The target is an immunoglobulin-like domain from a protein of Archelosauria, the group that includes turtles, birds and crocodilians. Its site spans several strands and adjoining loops, mixing aromatic, aliphatic and polar side chains.

Target sequence: CLLRSRLQIFTDPSSRALLGSGALLKCRFDVGGAVDLSSLWVHWYLWEERIAQYNQGRGESQPRASVSEQELENGNASLSLSRVTVSDEGPYKCVVGYGTEQLQGQTTLRVLGKDRRSAQTFPGVN

The binder is a nanobody, which starts as: QVQLQESGGGLVQAGGSLRLSCAASGSIDRGNPMGWYRQAPGKQREFVAISILGSQIYAGSVKGRFTISRDNAKNTVYLQMNSLEPEDTAVYYCNVLVGNVQYWGQGTQVTVSA

A model of the two together, with the target as the first chain:
Amino acid sequence: CLLRSRLQIFTDPSSRALLGSGALLKCRFDVGGAVDLSSLWVHWYLWEERIAQYNQGRGESQPRASVSEQELENGNASLSLSRVTVSDEGPYKCVVGYGTEQLQGQTTLRVLGKDRRSAQTFPGVN
Amino acid sequence: QVQLQESGGGLVQAGGSLRLSCAASGSIDRGNPMGWYRQAPGKQREFVAISILGSQIYAGSVKGRFTISRDNAKNTVYLQMNSLEPEDTAVYYCNVLVGNVQYWGQGTQVTVSA
Repeated sequence: CLLRSRLQIFTDPSSRALLGSGALLKCRFDVGGAVDLSSLWVHWYLWEERIAQYNQGRGESQPRASVSEQELENGNASLSLSRVTVSDEGPYKCVVGYGTEQLQGQTTLRVLGKDRRSAQTFPGVN
Repeated sequence: QVQLQESGGGLVQAGGSLRLSCAASGSIDRGNPMGWYRQAPGKQREFVAISILGSQIYAGSVKGRFTISRDNAKNTVYLQMNSLEPEDTAVYYCNVLVGNVQYWGQGTQVTVSA
């Protein structure tokens, strides 16, 4: 009996982070059961530049970016960025492949606090 | 709607090489993942290689032996298969993801004889 998998992907249309702080860009996926990492690949792009990748147990990313391999087993391909800068702002694309299926989602990162570079933004303040 | 046409399959001796091509009709660009899967007799279809935005992803079993390349002006992807082994015998299918809909070619047979 084949394990019937219908890949689903969940991203937010937009994401926000304070300048100089960390950011988490959501990309969750559901394969309809336990995730087999040997069948999985994940790429993250900002515009047309690859920020991070994971292929069958091996991942690599640009500095300040990461995808948790442990979280991939839980269907979580979210991208972590540390110390975000203005150049991190823009459209990010998460592309997930599992077996013969693949899907993609996009989230646009906005960086807050750009006109006060050293200031820290509290929740509820724009 | 996208249509895919594969070519370049055939019979080759172990250790040999083949180059597959797949041309897409319709509106695609370099940001649409495009590449190859394969299915051996009695087995499930499996991932081989994907090209997206100048990046390449390879299945572990073909890494180092197969190279995917892409001509975006012609909406065409190529798979250079070197050091072929009998285990590479399969129907090879071209694939592209547009939005969240996958499109598949009809497949091209590759047979690697000992």

All structures here are computed, and each outcome comes from comparing modelled interfaces rather than from an experiment. Each mutant is judged against its parent, the best design so far. Replacements are always in the binder, and numbering runs sequentially along each chain rather than by an antibody scheme.

## Positions 58 and 102

Which way does binding move with glutamine in place of Tyr58 and histidine in place of Gln102?

Prediction: sharply downward. In the parent, binder Gln102 hydrogen-bonds to target Gln102 and the backbone of target Thr100, while Tyr58 only grazes the target. The mutant cannot be placed reliably, so the cause stays open.

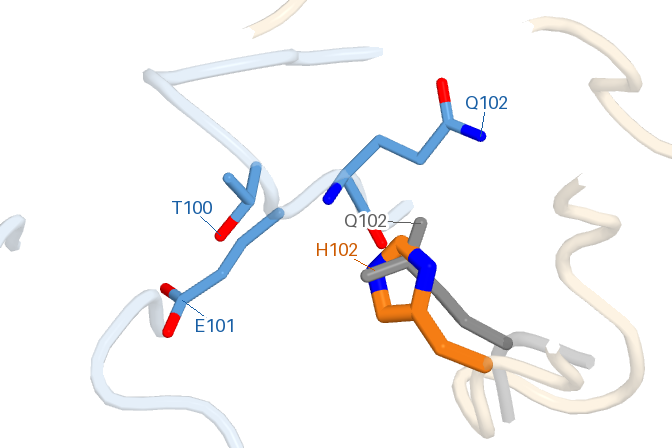
Histidine (orange) in place of binder Gln102 (gray), with target Thr100, Glu101 and Gln102 (blue). Throughout, dashed lines are the polar contacts of just the one model drawn; a bond that most other predictions lack is treated as absent in the text.

## Position 57

True or false: proline in place of Ile57 weakens binding?

Prediction: true, and greatly. Ile57 rests against target Trp41 and His43, whereas the mutant finds no convincing fit. Proline may both shrink that hydrophobic contact and distort the CDR2 backbone.

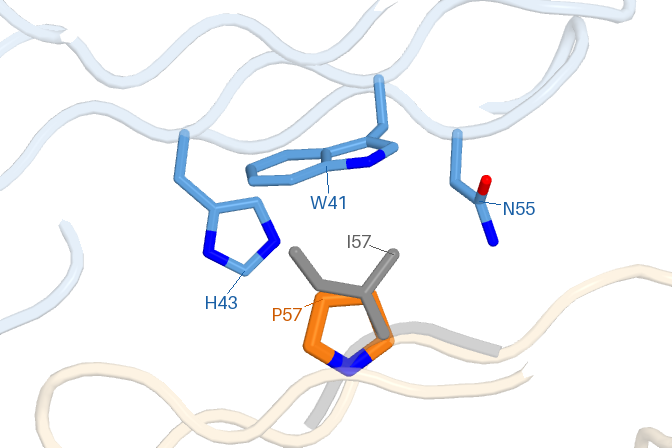
Proline in place of Ile57, overlaid on the parent's pose, with target Trp41, His43 and Asn55.

## Positions 31 and 58

Would alanine in place of Gly31, with valine in place of Tyr58, make binding weaker or stronger?

Prediction: weaker, most likely. Position 31 loses its backbone hydrogen bond to target Lys93, while valine brushes target Gln56 as tyrosine does. That suggests alanine is responsible, though neither replacement is isolated here.

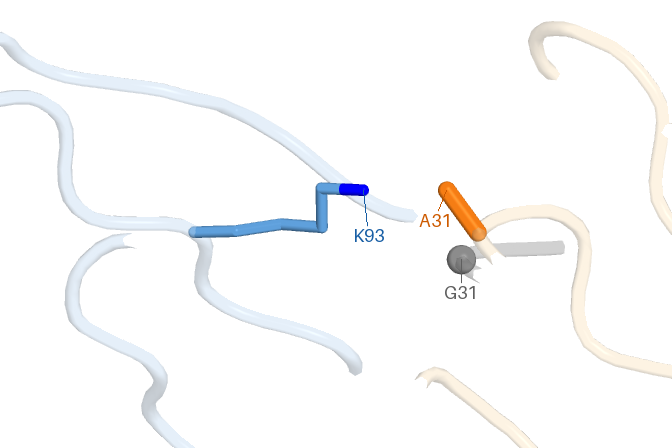
Alanine in place of Gly31, beside target Lys93.

## Position 102

If I put asparagine in place of Gln102, does binding go down?

Prediction: yes, it drops. Asparagine still hydrogen-bonds to target Gln102, but loses the packing there and the bond to target Thr100. One carbon shorter, it probably cannot span both.

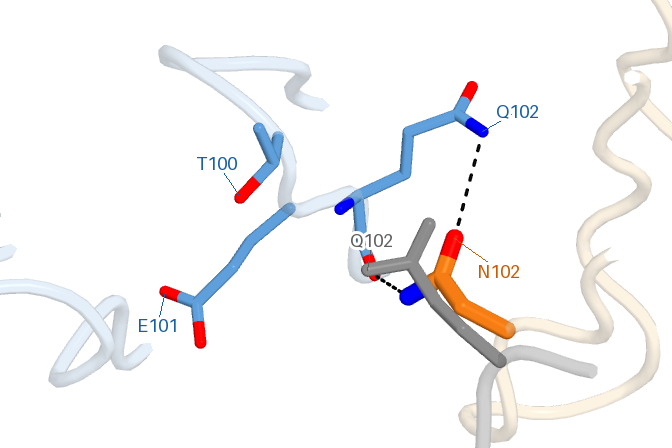
Asparagine in place of binder Gln102, with target Thr100, Glu101 and Gln102.

## Positions 53 and 99

Phenylalanine in place of Leu53 and arginine in place of Gly99: tighter, looser or the same?

Prediction: tighter, and this mutant becomes the parent. Phenylalanine keeps leucine's contacts with target Tyr45 and Glu48 and also reaches target Lys93. Arginine forfeits glycine's backbone hydrogen bond to target Gln104, but binder Asn100 now lies against that residue. The broader ring may help, though the credit belongs to the pair.

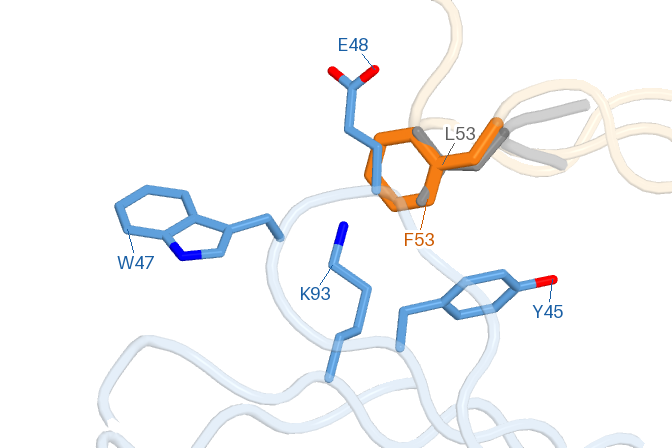
Phenylalanine in place of Leu53, with target Tyr45, Trp47, Glu48 and Lys93.

## Position 33

In which direction does tryptophan in place of Pro33 shift binding?

Prediction: steeply downward. Proline only skims the target. Tryptophan presses against target Val95, Val96 and Gln102, while binder Leu97 loses its packing against target Gln104. The bulky ring probably disturbs its neighbours' fit.

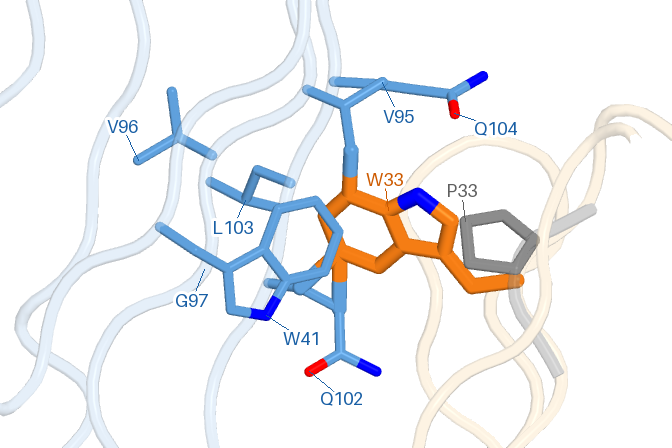
Tryptophan in place of Pro33, with target residues including Val95, Val96, Gln102 and Gln104.

## Positions 50 and 100

True or false: leucine in place of both Ile50 and Asn100 makes a weaker binder?

Prediction: true, much weaker. Position 50 loses its close fit against target Trp41. Position 100 loosens from target Leu103 and Gln104, and leucine's side chain cannot replace asparagine's hydrogen bond to the latter's backbone. New backbone bonds elsewhere apparently fail to compensate.

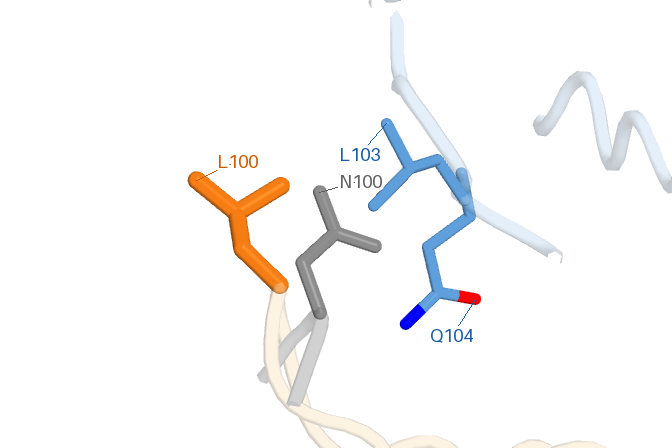
Leucine in place of Asn100, with target Leu103 and Gln104.

## Positions 33 and 100

Is binding weaker or stronger with tyrosine in place of Pro33 and arginine in place of Asn100?

Prediction: far weaker, most likely. No dependable arrangement emerges. Another large ring at 33 could crowd the interface, and arginine may not reproduce asparagine's contacts.

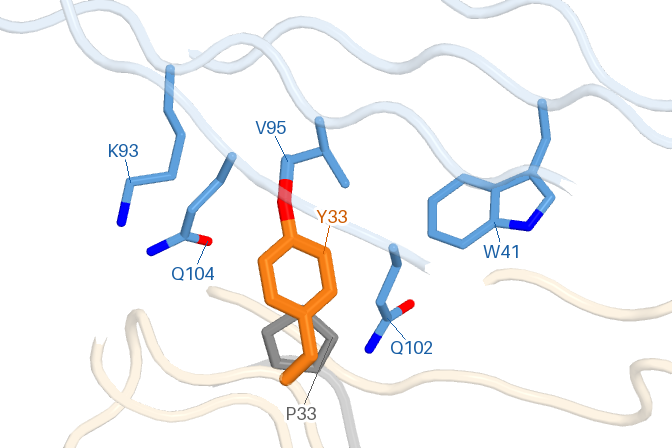
Tyrosine in place of Pro33, with target Trp41, Lys93, Val95, Gln102 and Gln104.

## Position 30

Does binding fall with tyrosine in place of Arg30?

Prediction: no, it holds about steady, and the parent stays. The salt bridge to target Glu48 disappears, but tyrosine still leans on that residue. The charge pairing therefore seems dispensable.

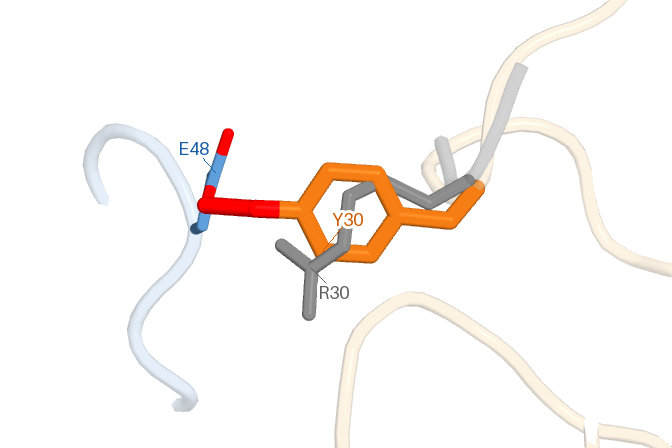
Tyrosine in place of Arg30, beside target Glu48.

## Positions 33 and 53

What is the verdict on leucine in place of Pro33 and isoleucine in place of Phe53?

Prediction: much looser. Leu33 meets target Trp41 and Gln102, while binder Phe47 loses its hold on that tryptophan. Isoleucine keeps target Tyr45 and Glu48 but misses Lys93. Crowding at 33 is again plausible, though either replacement could contribute.

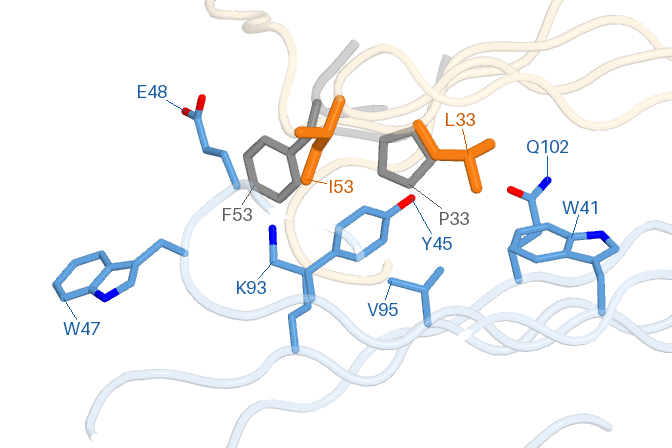
Isoleucine in place of Phe53 and leucine in place of Pro33, with target residues including Trp41, Tyr45 and Glu48.

## Positions 31 and 52

Where does binding go with asparagine in place of Gly31 and arginine in place of Ile52?

Prediction: far downward. Ile52 sits against target Tyr45, a spot that may suit a long, charged side chain poorly. Without a trustworthy structure for the mutant, contacts cannot settle the cause.

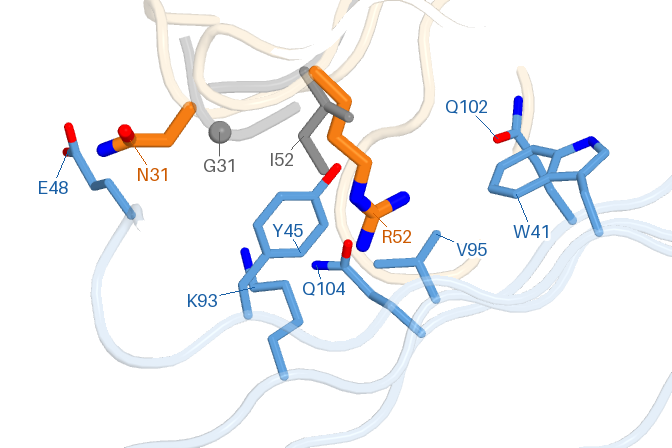
Arginine in place of Ile52 and asparagine in place of Gly31, overlaid on the parent's pose near target Trp41, Tyr45 and Lys93.

## Position 56

True or false: threonine in place of Gln56 weakens binding?

Prediction: false, it strengthens, giving a new parent. Glutamine grazes target Arg50, and threonine merely brushes target Asn55. However, binder Ile52 gains packing against target Trp41 and a backbone hydrogen bond to target Tyr45. Threonine's branched side chain favors extended backbones, so it may help by shaping CDR2.

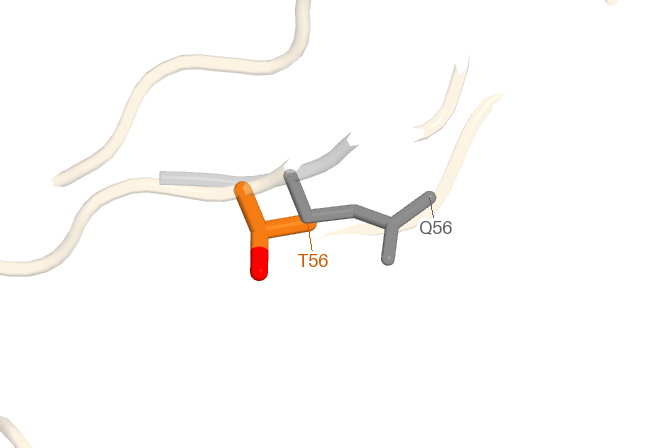
Threonine in place of binder Gln56, with no target residue close enough to show.

## Position 53

Would alanine in place of Phe53 leave binding weaker or stronger?

Prediction: much weaker, most likely. Alanine still touches target Glu48 but no longer covers target Tyr45, and binder Ile52 loses its bond to that tyrosine. A methyl group seems too small here.

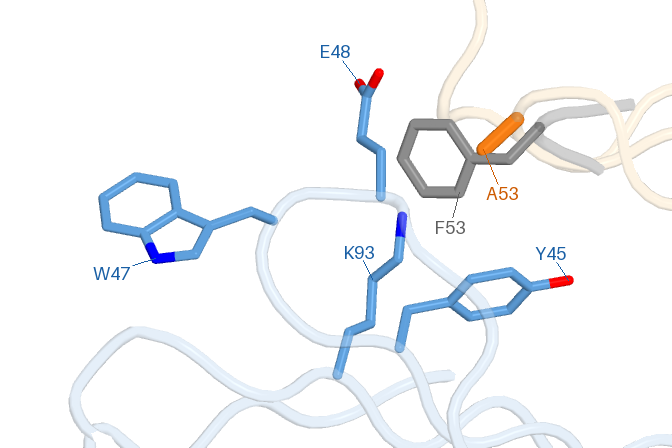
Alanine in place of Phe53, with target Tyr45, Trp47, Glu48 and Lys93.

## Positions 55 and 58

If I put glycine in place of Ser55 and glutamate in place of Tyr58, does binding go down?

Prediction: yes, it drops. Serine's hydrogen bond to target Arg50 goes, as do binder Ile52's recently gained contacts. Several backbone bonds appear, including one from Glu58 to target Asn55, but they seem not to cover the losses.

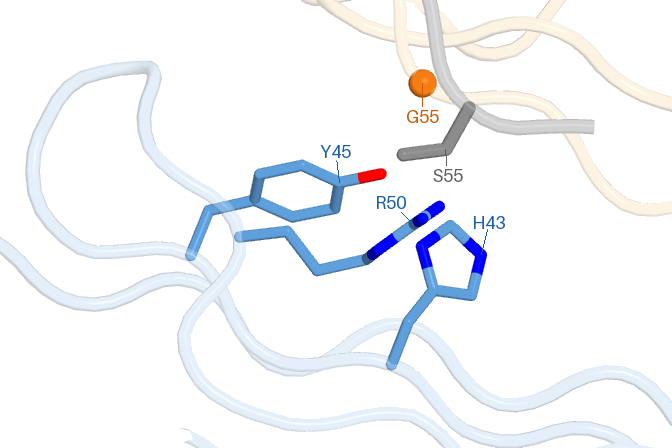
Glycine in place of Ser55, with target His43, Tyr45 and Arg50.

## Position 58

Valine alone in place of Tyr58: tighter, looser or the same?

Prediction: about the same, and tyrosine stays. Both residues just skim target Gln56. This adds to the suspicion that alanine at 31 explains the earlier paired loss, although the parent differs.

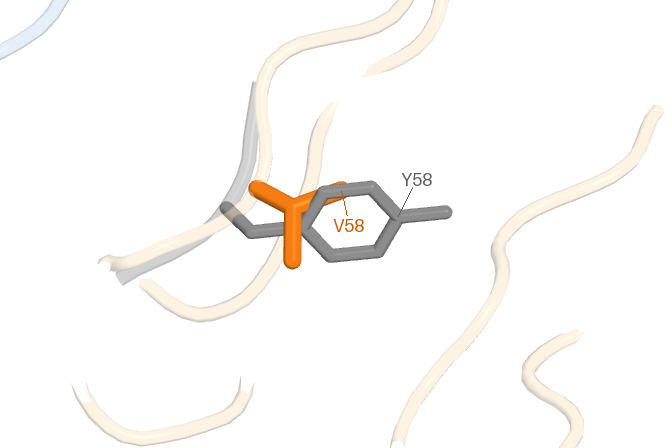
Valine in place of Tyr58, with no target residue near enough to draw.

## Positions 31 and 53

How does binding respond to asparagine in place of Gly31 and leucine in place of Phe53?

Prediction: it deteriorates sharply. Leucine retains target Tyr45 and Glu48, and position 31 makes only glancing contact before and after, so the contacts explain little. CDR1 may need glycine's backbone freedom.

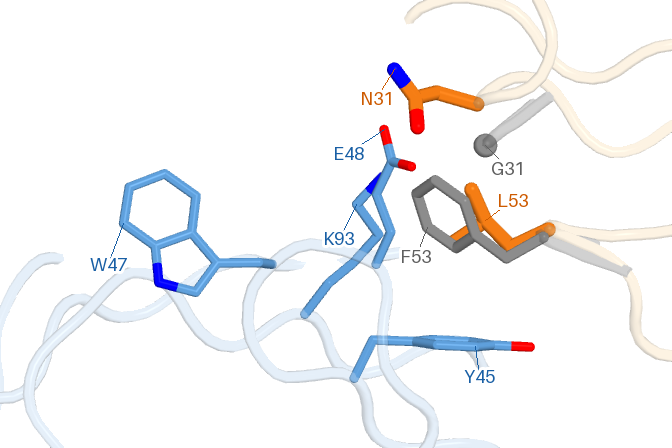
Leucine in place of Phe53 and asparagine in place of Gly31, with target Tyr45, Trp47, Glu48 and Lys93.

## Position 52

True or false: leucine in place of Ile52 weakens binding?

Prediction: true. Isoleucine nestles against target Trp41, Tyr45 and Val95, whereas leucine keeps only the tyrosine and loses the backbone bond to it. Binder Ser55 also loses its bond to target Arg50. The two side chains are isomers, so branching probably decides the fit.

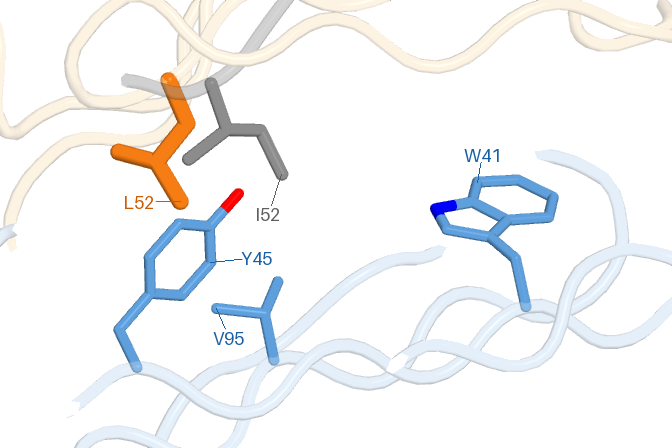
Leucine in place of Ile52, with target Trp41, Tyr45 and Val95.

## Positions 53 and 59

Would arginine in place of Phe53, with leucine in place of Ala59, weaken or strengthen binding?

Prediction: weaken it greatly, most likely. The mutant has no reliable placement. Ala59 scarcely meets the target, making the loss of phenylalanine against target Tyr45 the likelier, though unproven, cause.

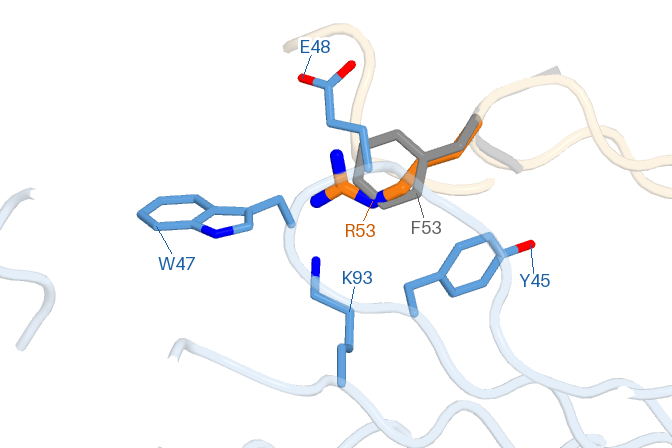
Arginine in place of Phe53, overlaid on the parent's pose, with target Tyr45, Trp47, Glu48 and Lys93.

## The final design

The best design carries phenylalanine in place of Leu53, threonine in place of Gln56 and arginine in place of Gly99. Its interface is modelled with confidence, and it is predicted to bind far better than the start.

Final sequence: QVQLQESGGGLVQAGGSLRLSCAASGSIDRGNPMGWYRQAPGKQREFVAISIFGSTIYAGSVKGRFTISRDNAKNTVYLQMNSLEPEDTAVYYCNVLVRNVQYWGQGTQVTVSA

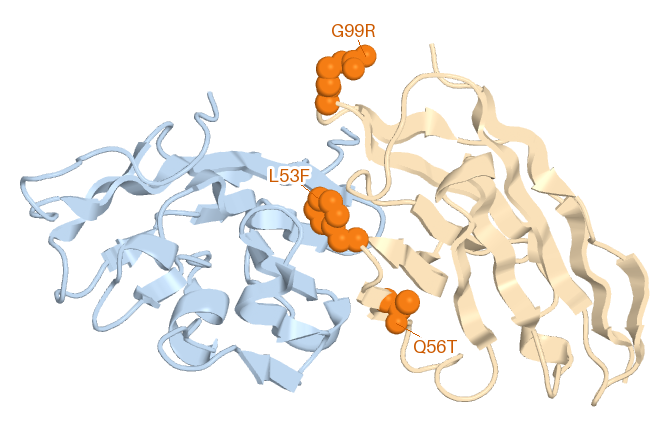
The final complex, with the target pale blue, the binder pale orange and the side chains that differ from the start as orange spheres.

## What this target wants

The predictions favor hydrophobic cover over target Trp41 and Tyr45. On the binder, that means isoleucine's shape at 52, a large nonpolar side chain such as phenylalanine at 53, and Ile57, supported by Phe47 and Ile50. Threonine at 56 appears to help indirectly.

They also favor polar side chains of suitable reach, most clearly binder Gln102, which spans target Thr100 and Gln102. Binder Asn100 and Ser55 look worth keeping for their hydrogen bonds, though both are changed only in pairs.

Avoid bulk at binder position 33, proline at 57 and alanine at 53, and be wary of replacing Gly31. Tyrosine at 30 and valine at 58 are tolerated, with no predicted gain.